A tryptophan, flanked by polar and charged side chains, marks this mostly helical site on a putative TetR family transcriptional regulator from Actinomycetes. The binder is a 66-residue minibinder of two helices joined by a loop. All structures and binding effects here, however believable, are computed rather than measured.

Target: MGSAERLIASMQELLWERGYSGTSPRAVQEMADVGQGSMYHHFQGKADLAVAAEHLMGRELQTQINERLSSGQTTVDKIAAFLTIDEHVLRGCRLGRLVQDTEVASNDELRAPIQTMFVWIQQNIASTLEDGRSNGEIRPDANIEALAATILAVRQGAYVLARAAQSEEPFRKAADGLIEMLTHGVCV

Starting binder: SETERLEARLASLQAQLAEAQRKKAEAERAIDSSPSPIRVEAEVQSLQYNIENLQHMIRGVERQLQ

Folding the sequences together gives this model.
């Protein structure tokens, strides 16, 4: 693995663990075992490296989310798999944790890849729901785009509740509640 | 009507695809002149995954309209 790749991988880990504001260029260099001169050969600074790390994070999340939305036989099973607690609930959502950093939210270059990923996730949830509607699993009059936004928002809020409680149980409760609402109010 | 909803969704997806393709082409042209070509390459790959996803969704809606 080359030095640029090690820098990006180290930035991904530190962004998830410490956030953008909590991550120094020196910490990234130390974790990646890369000298300062080599870092600035590849990147123009902390923000530049963070954007590269955000894009790689996005591709990794896309793979994971596609797998979850493809599992199961019914539309509700697929949404439940998307909502299933992952191994790292208490670390927070990789995207949600990052966008809550004020420096990220106020810098369009840092924010844009995160927003692109949130749009991508909603589009894929909407596609899953639309397939369900076409297959007769979901009410013909369901507001697919509103449901997709709601499902993502519940998952984001579930991470916040779990972190506040230092327990995965609030995450599971929120997911279970949403599944119950979909099953009884949206499914045919 | 379901046909009208599907046609509106198709038009929305097609607009999003065109915008993503435009952004990818702009980023590709910028790679060699960028002070940060590795960051731009990462952006191009993100856009490619989005394009592939939009194309998949468009094919799905087109099948439903037939």
């Amino acid at each position: 693995m080359g030095s640029a790749e090690r820098l990006i991988a180290s930035m991904q880990e530190l962004l998830w663990e410490r956030g953008y504001s909590g991550t120094s260029p020196r910490a990234v260099q130390e974790m990646a075992d890369v000298g300062q001169g080599s870092m600035y050969h590849h990147f123009q600074g902390k923000a530049d490296l963070a954007v590269a790390a955000e894009h790689l994070m996005g591709r990794e999340l896309q793979t994971q989310i596609n797998e979850r939305l493809s599992s199961g036989q019914t539309t509700v099973d697929k949404i439940a798999a998307f909502l299933t607690i992952d191994e790292h609930v208490l670390r927070g959502c990789r995207l949600g944790r990052l966008v809550q950093d004020t420096e990220v939210a106020s810098n369009d270059e840092l924010r844009a890849p995160i927003q692109t990923m949130f749009v991508w996730i909603q589009q894929n949830i909407a596609s899953t729901l639309e397939d369900g509607r076409s297959n007769g699993e979901i009410r013909p009059d369901a507001n697919i785009e509103a449901l997709a936004a709601t499902i993502l928002a519940v998952r984001q809020g579930a991470y916040v509740l779990a972190r506040a409680a230092q327990s995965e149980e609030p995450f599971r409760k929120a997911a279970d509640g949403l599944i119950e609402m979909l099953t009884h109010g949206v499914c045919v | 009507s379901e046909t009208e909803r599907l046609e509106a969704r198709l038009a929305s997806l097609q607009a999003q695809l065109a915008e993503a393709q435009r952004k990818k082409a702009e980023a590709e042209r910028a790679i060699d002149s960028s002070p940060s070509p590795i960051r731009v390459e990462a952006e191009v790959q993100s856009l490619q995954y989005n394009i592939e996803n939009l194309q998949h969704m468009i094919r799905g809606v087109e099948r439903q309209l037939q």

The binder's second helix runs along the target from H42 and F43, past H55, R59 and the tryptophan, W120, to D131 and S134. Its first helix reaches the target around Q123 and E130. Each trial modifies the reference, meaning the best design so far.

Trial 1 is L54→I, and the ranking holds level. The leucine only grazes target Q123 and isoleucine makes no lasting contact, so there seems little to gain or lose.

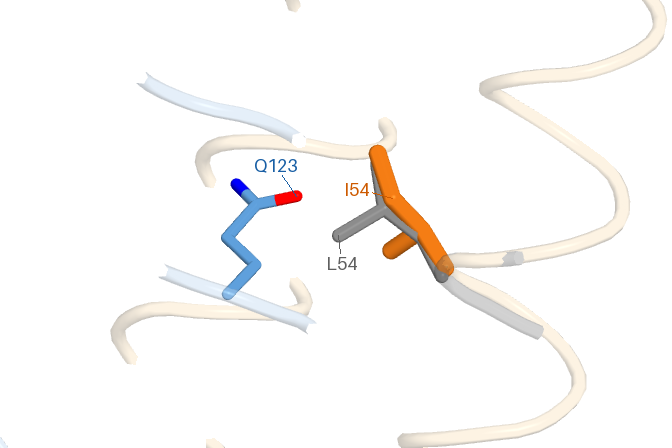
L54→I near target Q123, with the old side chain gray, the new one orange and target residues blue. These views use one predicted model apiece and draw its polar contacts as dashes; the description keeps to bonds found in a majority of the models.

Trial 2 combines S46→K, Y49→R and N50→I, and underperforms in silico. The original residues lie against target H55, against Q62 and at the edge of W120, respectively. The variant cannot be placed reliably. New positive charges near target R59 may be unwelcome, but no change is tested alone.

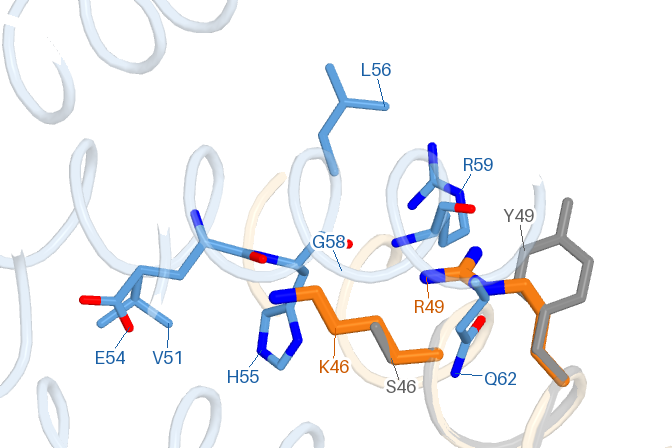
Y49→R and S46→K, laid onto the earlier pose, with target H55, R59, Q62 and their neighbours.

With R39→K, N50→L, N53→D and Q64→R, trial 3 ranks about the same. The binder, however, sits differently. Position 39 trades a salt bridge with target D48 for one with D131, and 53 leaves W120 and N124 to pair with target R59. Position 64 moves from D131 and S134 to the fringe of H42, while 50 loses its faint contact. A similar rank can conceal a different interface, and the reference stays.

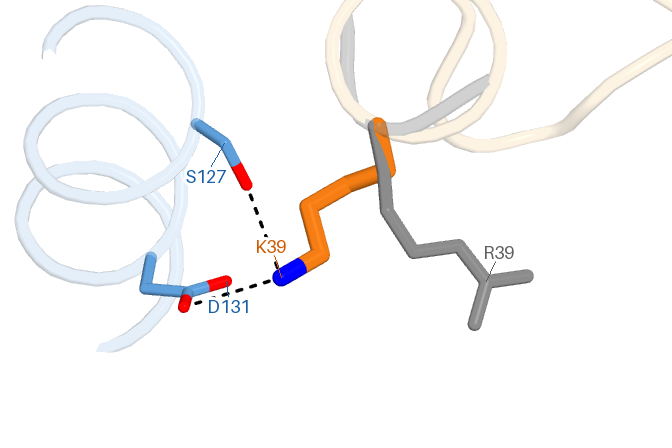
R39→K with target S127 and D131, the old binder laid onto the new pose.

Trial 4 brings E2→K, R9→I and Q64→H, and predicted binding is weaker. In the reference, E2 brushes target S134, R9 skims the stretch from Q123 to E130, and Q64 hydrogen bonds to D131 and S134. The variant has no dependable pose, so the responsible change is unclear.

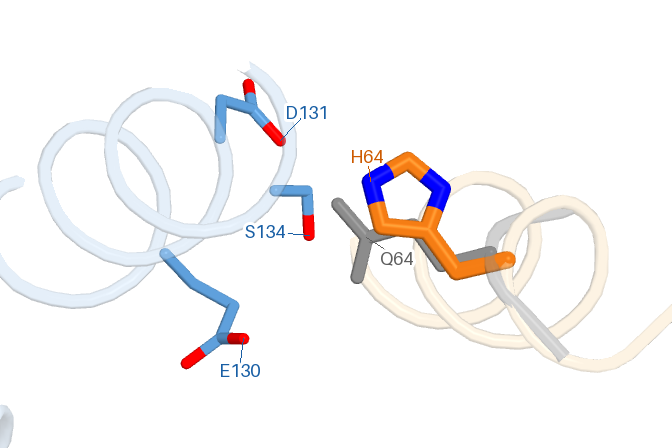
Q64→H, laid onto the earlier pose, with target E130, D131 and S134.

R5→E, in trial 5, ranks lower. The arginine sits close to target R133, so reversing its charge looks attractive on paper, yet the model no longer settles on a pose. The contacts don't explain why.

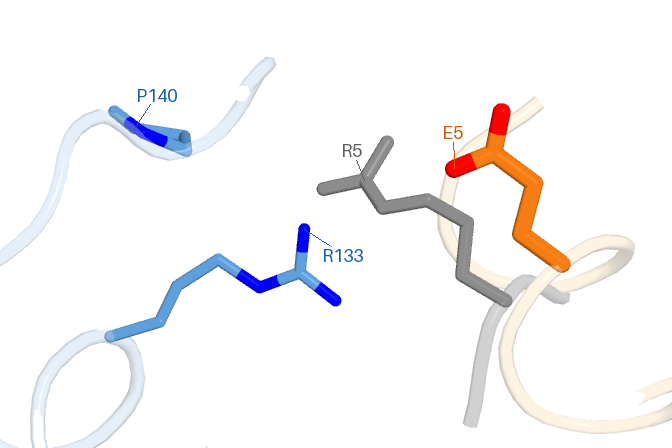
R5→E with target R133 and P140.

Trial 6, Q64→F, outperforms the reference in silico and replaces it. Glutamine's hydrogen bonds to target D131 and S134 give way to a ring resting against the same residues, and binder S46 gains a hydrogen bond to the backbone of target H55. Covering this surface may be worth more than exposed hydrogen bonds, which must compete with water.

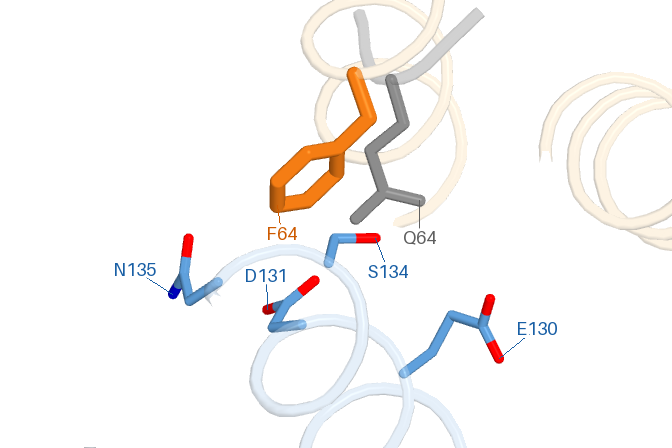
Q64→F with target E130, D131, S134 and N135.

Trial 7 repeats R5→E with F64 in place, and the design is much less likely to bind, by the model. Here the arginine lies against target R133 despite their shared charge, while glutamate again leaves the pose uncertain. Arginines can stack, but the earlier loss came without that packing, so it is at most a partial explanation.

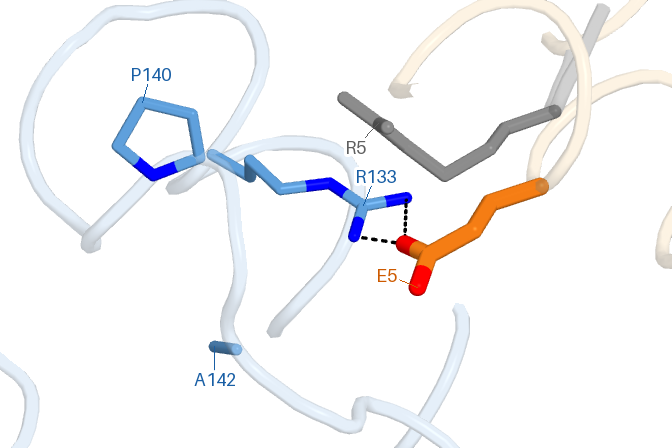
R5→E with target R133, P140 and A142.

In trial 8, S46→T makes predicted binding far stronger and is kept. Serine touches and hydrogen bonds to target H55. Threonine hydrogen bonds to both H55 and R59 and nestles against R59. Nearby, binder Y49 gains a hydrogen bond to the backbone of target Q62, and binder N50 also bonds to Q62. Keeping the hydroxyl while adding a methyl plausibly seats this part of the helix more snugly.

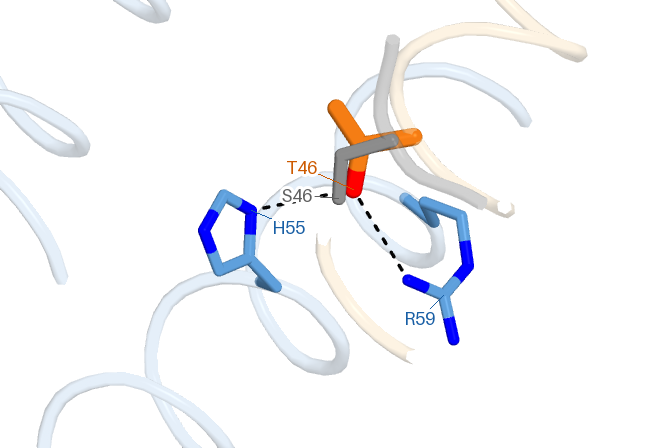
S46→T with target H55 and R59.

E43→M underperforms in silico in trial 9. Both side chains lean on target H55, so the contacts show no obvious loss. An acid may simply suit the histidine's surroundings better than a nonpolar chain does.

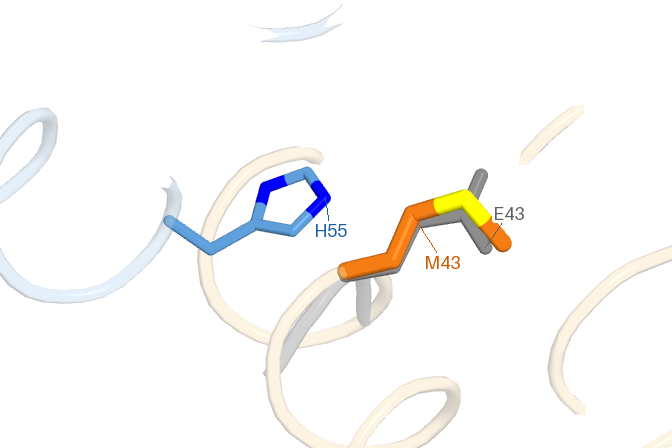
E43→M with target H55.

Trial 10 makes the changes E19→D, A20→T, Q45→E and G60→T, ranks higher, and becomes the reference. Position 45 turns a hydrogen bond with target R59 into a salt bridge, T60 newly grazes target D131, and 19 and 20 stay off the interface. The charge pair is the most visible explanation, though the gain belongs to the whole set.

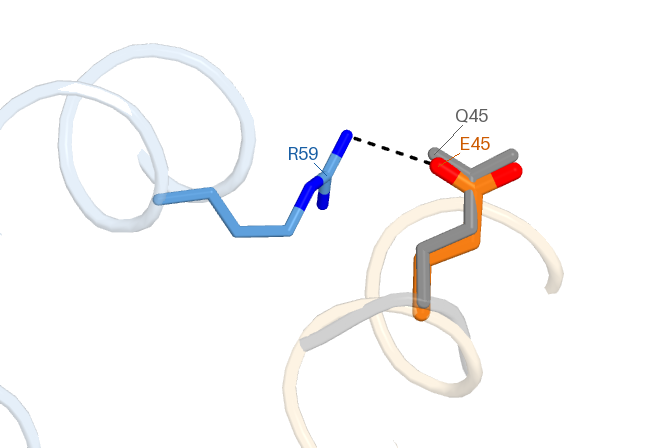
Q45→E with target R59.

Trial 11, I38→A, leaves predicted binding essentially unchanged and is not adopted. Isoleucine touches target H42 and F43, whereas alanine reaches only F43. The extra bulk appears dispensable.

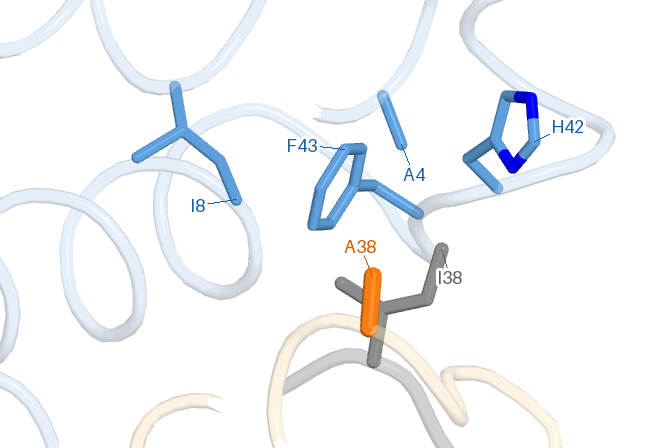
I38→A with target A4, I8, H42 and F43.

V44→A in trial 12 ranks alongside the reference, which stays. Neither residue has a stable contact with the target, which fits the flat result.

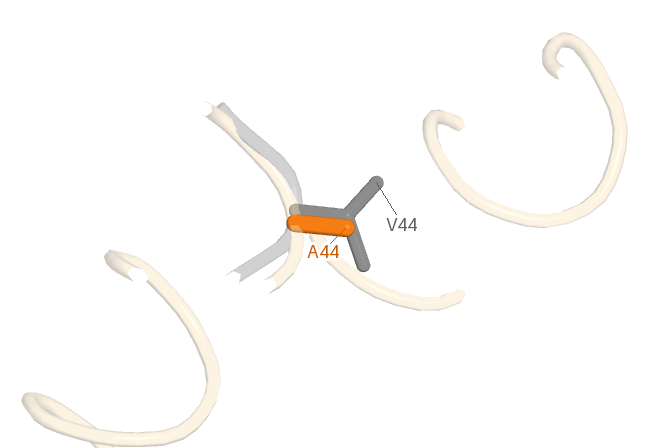
V44→A, with no target residue close enough to be drawn.

Trial 13 joins E2→S, I38→L and E43→K, and predicted binding is much weaker. Position 2 loses its hydrogen bond to target S134, and binder Y49 loses one to the backbone of target T63. L38 still meets target H42 and F43, and K43 still meets H55. Removing the acid at 43 echoes trial 9, but any of the changes could contribute.

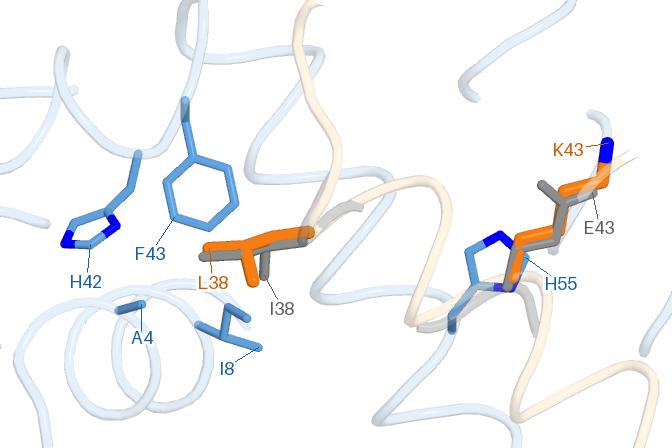
I38→L and E43→K with target A4, I8, H42, F43 and H55.

With S12→R, A15→G and D32→P, trial 14 is more likely to bind, by the model, and all are carried forward. None of the old residues holds a contact, but R12 forms a salt bridge with target E130. Binder R9 now pairs with E130 too, E2 settles against target S134, and R5 stops resting on target R133. Better charge matching along the first helix is a reasonable reading, although G15 and P32 could act through the binder's shape without touching the target.

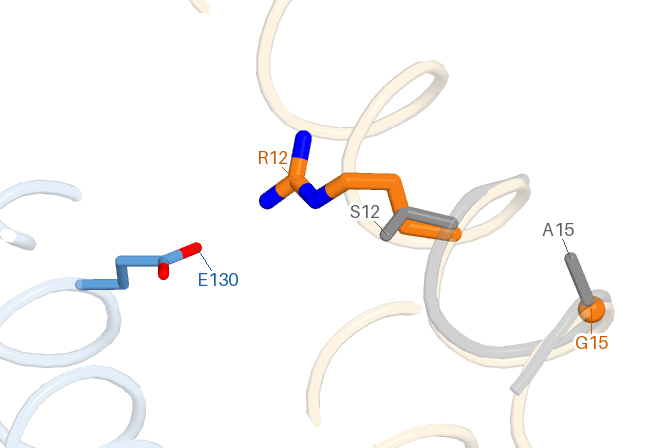
S12→R and A15→G with target E130.

For trial 15, L54→T, the ranking scarcely moves and the reference stands. Neither side chain engages the target steadily. A salt bridge between binder R39 and target E109 disappears, at no evident cost.

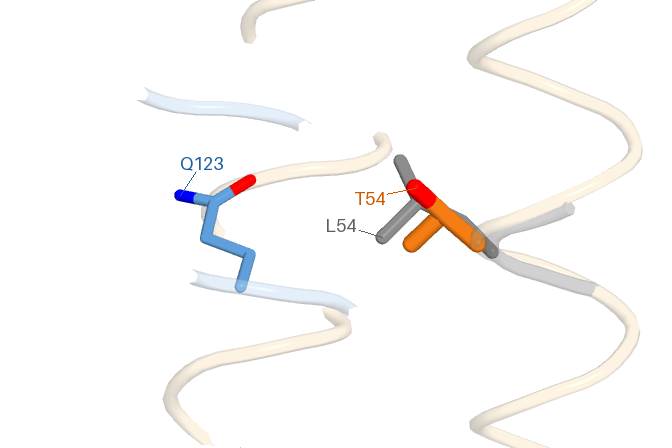
L54→T near target Q123.

Trial 16 tries A42→Q, which performs on a par with the reference in silico and is not kept. Alanine already touches target H55 and hydrogen bonds to R59 through its backbone. Glutamine adds contact with target I8 and A52 and a side-chain bond to R59, while binder R39 again loses target E109. A larger contact area need not improve the prediction.

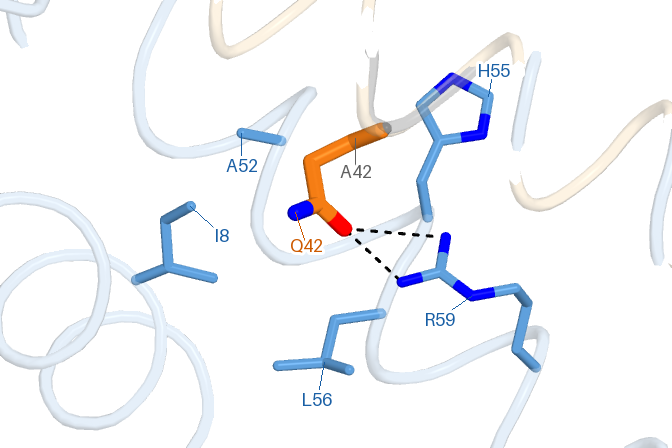
A42→Q with target I8, A52, H55, L56 and R59.

Q16→N, trial 17, is about as likely to bind, by the model, so Q16 remains. Either amide only brushes target Q123. The bridge from binder R39 to target E109 drops out here as well, suggesting that it matters little.

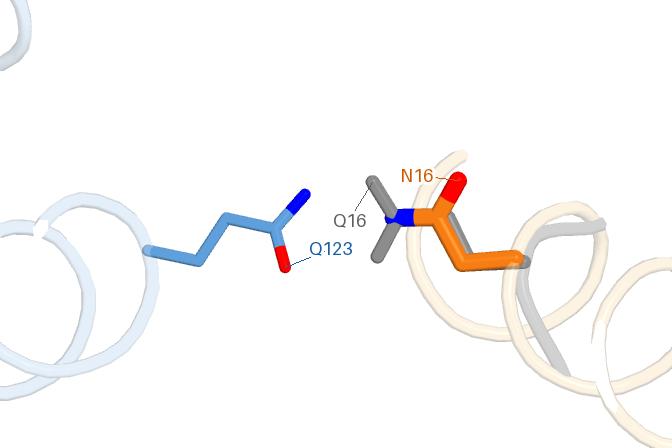
Q16→N with target Q123.

Trial 18 is I38→D, and it ranks far lower. Isoleucine's contact with target H42 and F43 gives way to a complex the model cannot place with confidence. Since alanine is tolerated, the likely problem is a charge against these rings, rather than lost bulk.

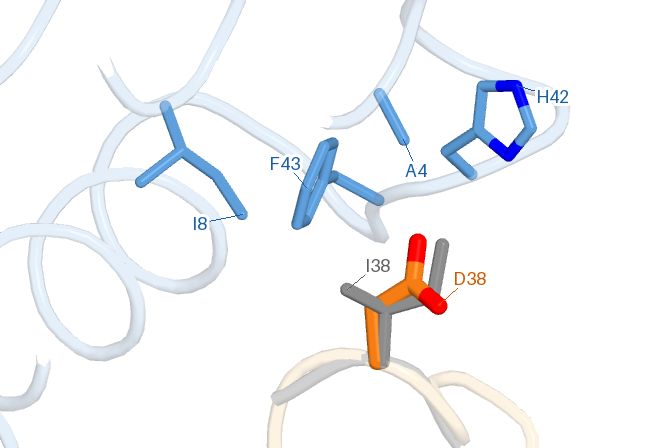
I38→D, laid onto the earlier pose, with target A4, I8, H42 and F43.

The best design overall comes from trial 14 and carries Q64→F, S46→T, E19→D, A20→T, Q45→E, G60→T, S12→R, A15→G and D32→P. It ranks far higher than the start, and its predicted interface is confident.

Final binder: SETERLEARLARLQGQLADTQRKKAEAERAIPSSPSPIRVEAEVETLQYNIENLQHMIRTVERFLQ

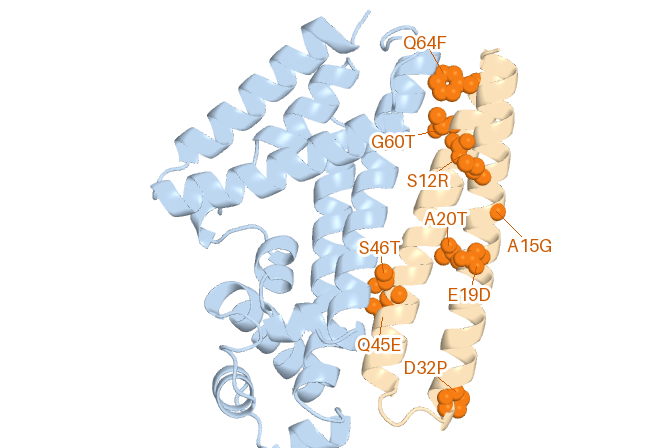
The final complex, with the target pale blue, the binder pale orange and side chains that differ from the start as orange spheres.

The predictions favor a binder whose second helix carries most of the interface. The clearest preferences are threonine at 46, between target H55 and R59, and phenylalanine at 64, over target D131, S134 and N135. They also favor glutamate at 43 beside target H55 and a nonpolar residue at 38 against target F43, where even alanine suffices. Glutamate at 45 facing target R59 and arginine at 12 facing target E130 fit the local charges, though both arrive with other changes.

Other modelled contacts look worth preserving but are never tested singly. Binder R39 pairs with target D48 and R9 with E130 and D131. Binder Y49, N50 and N53 hydrogen bond across target Q62, N66, W120 and N124, and M57 covers target N124 and S127. Positions 16, 42, 44 and 54 accept the substitutions tried without benefit.

By the model, the things to avoid are aspartate at 38, giving up the acid at 43, and glutamate at 5, however inviting target R133 makes it look. Positive charges at 46 and 49 are also suspect, on evidence from a combined trial only.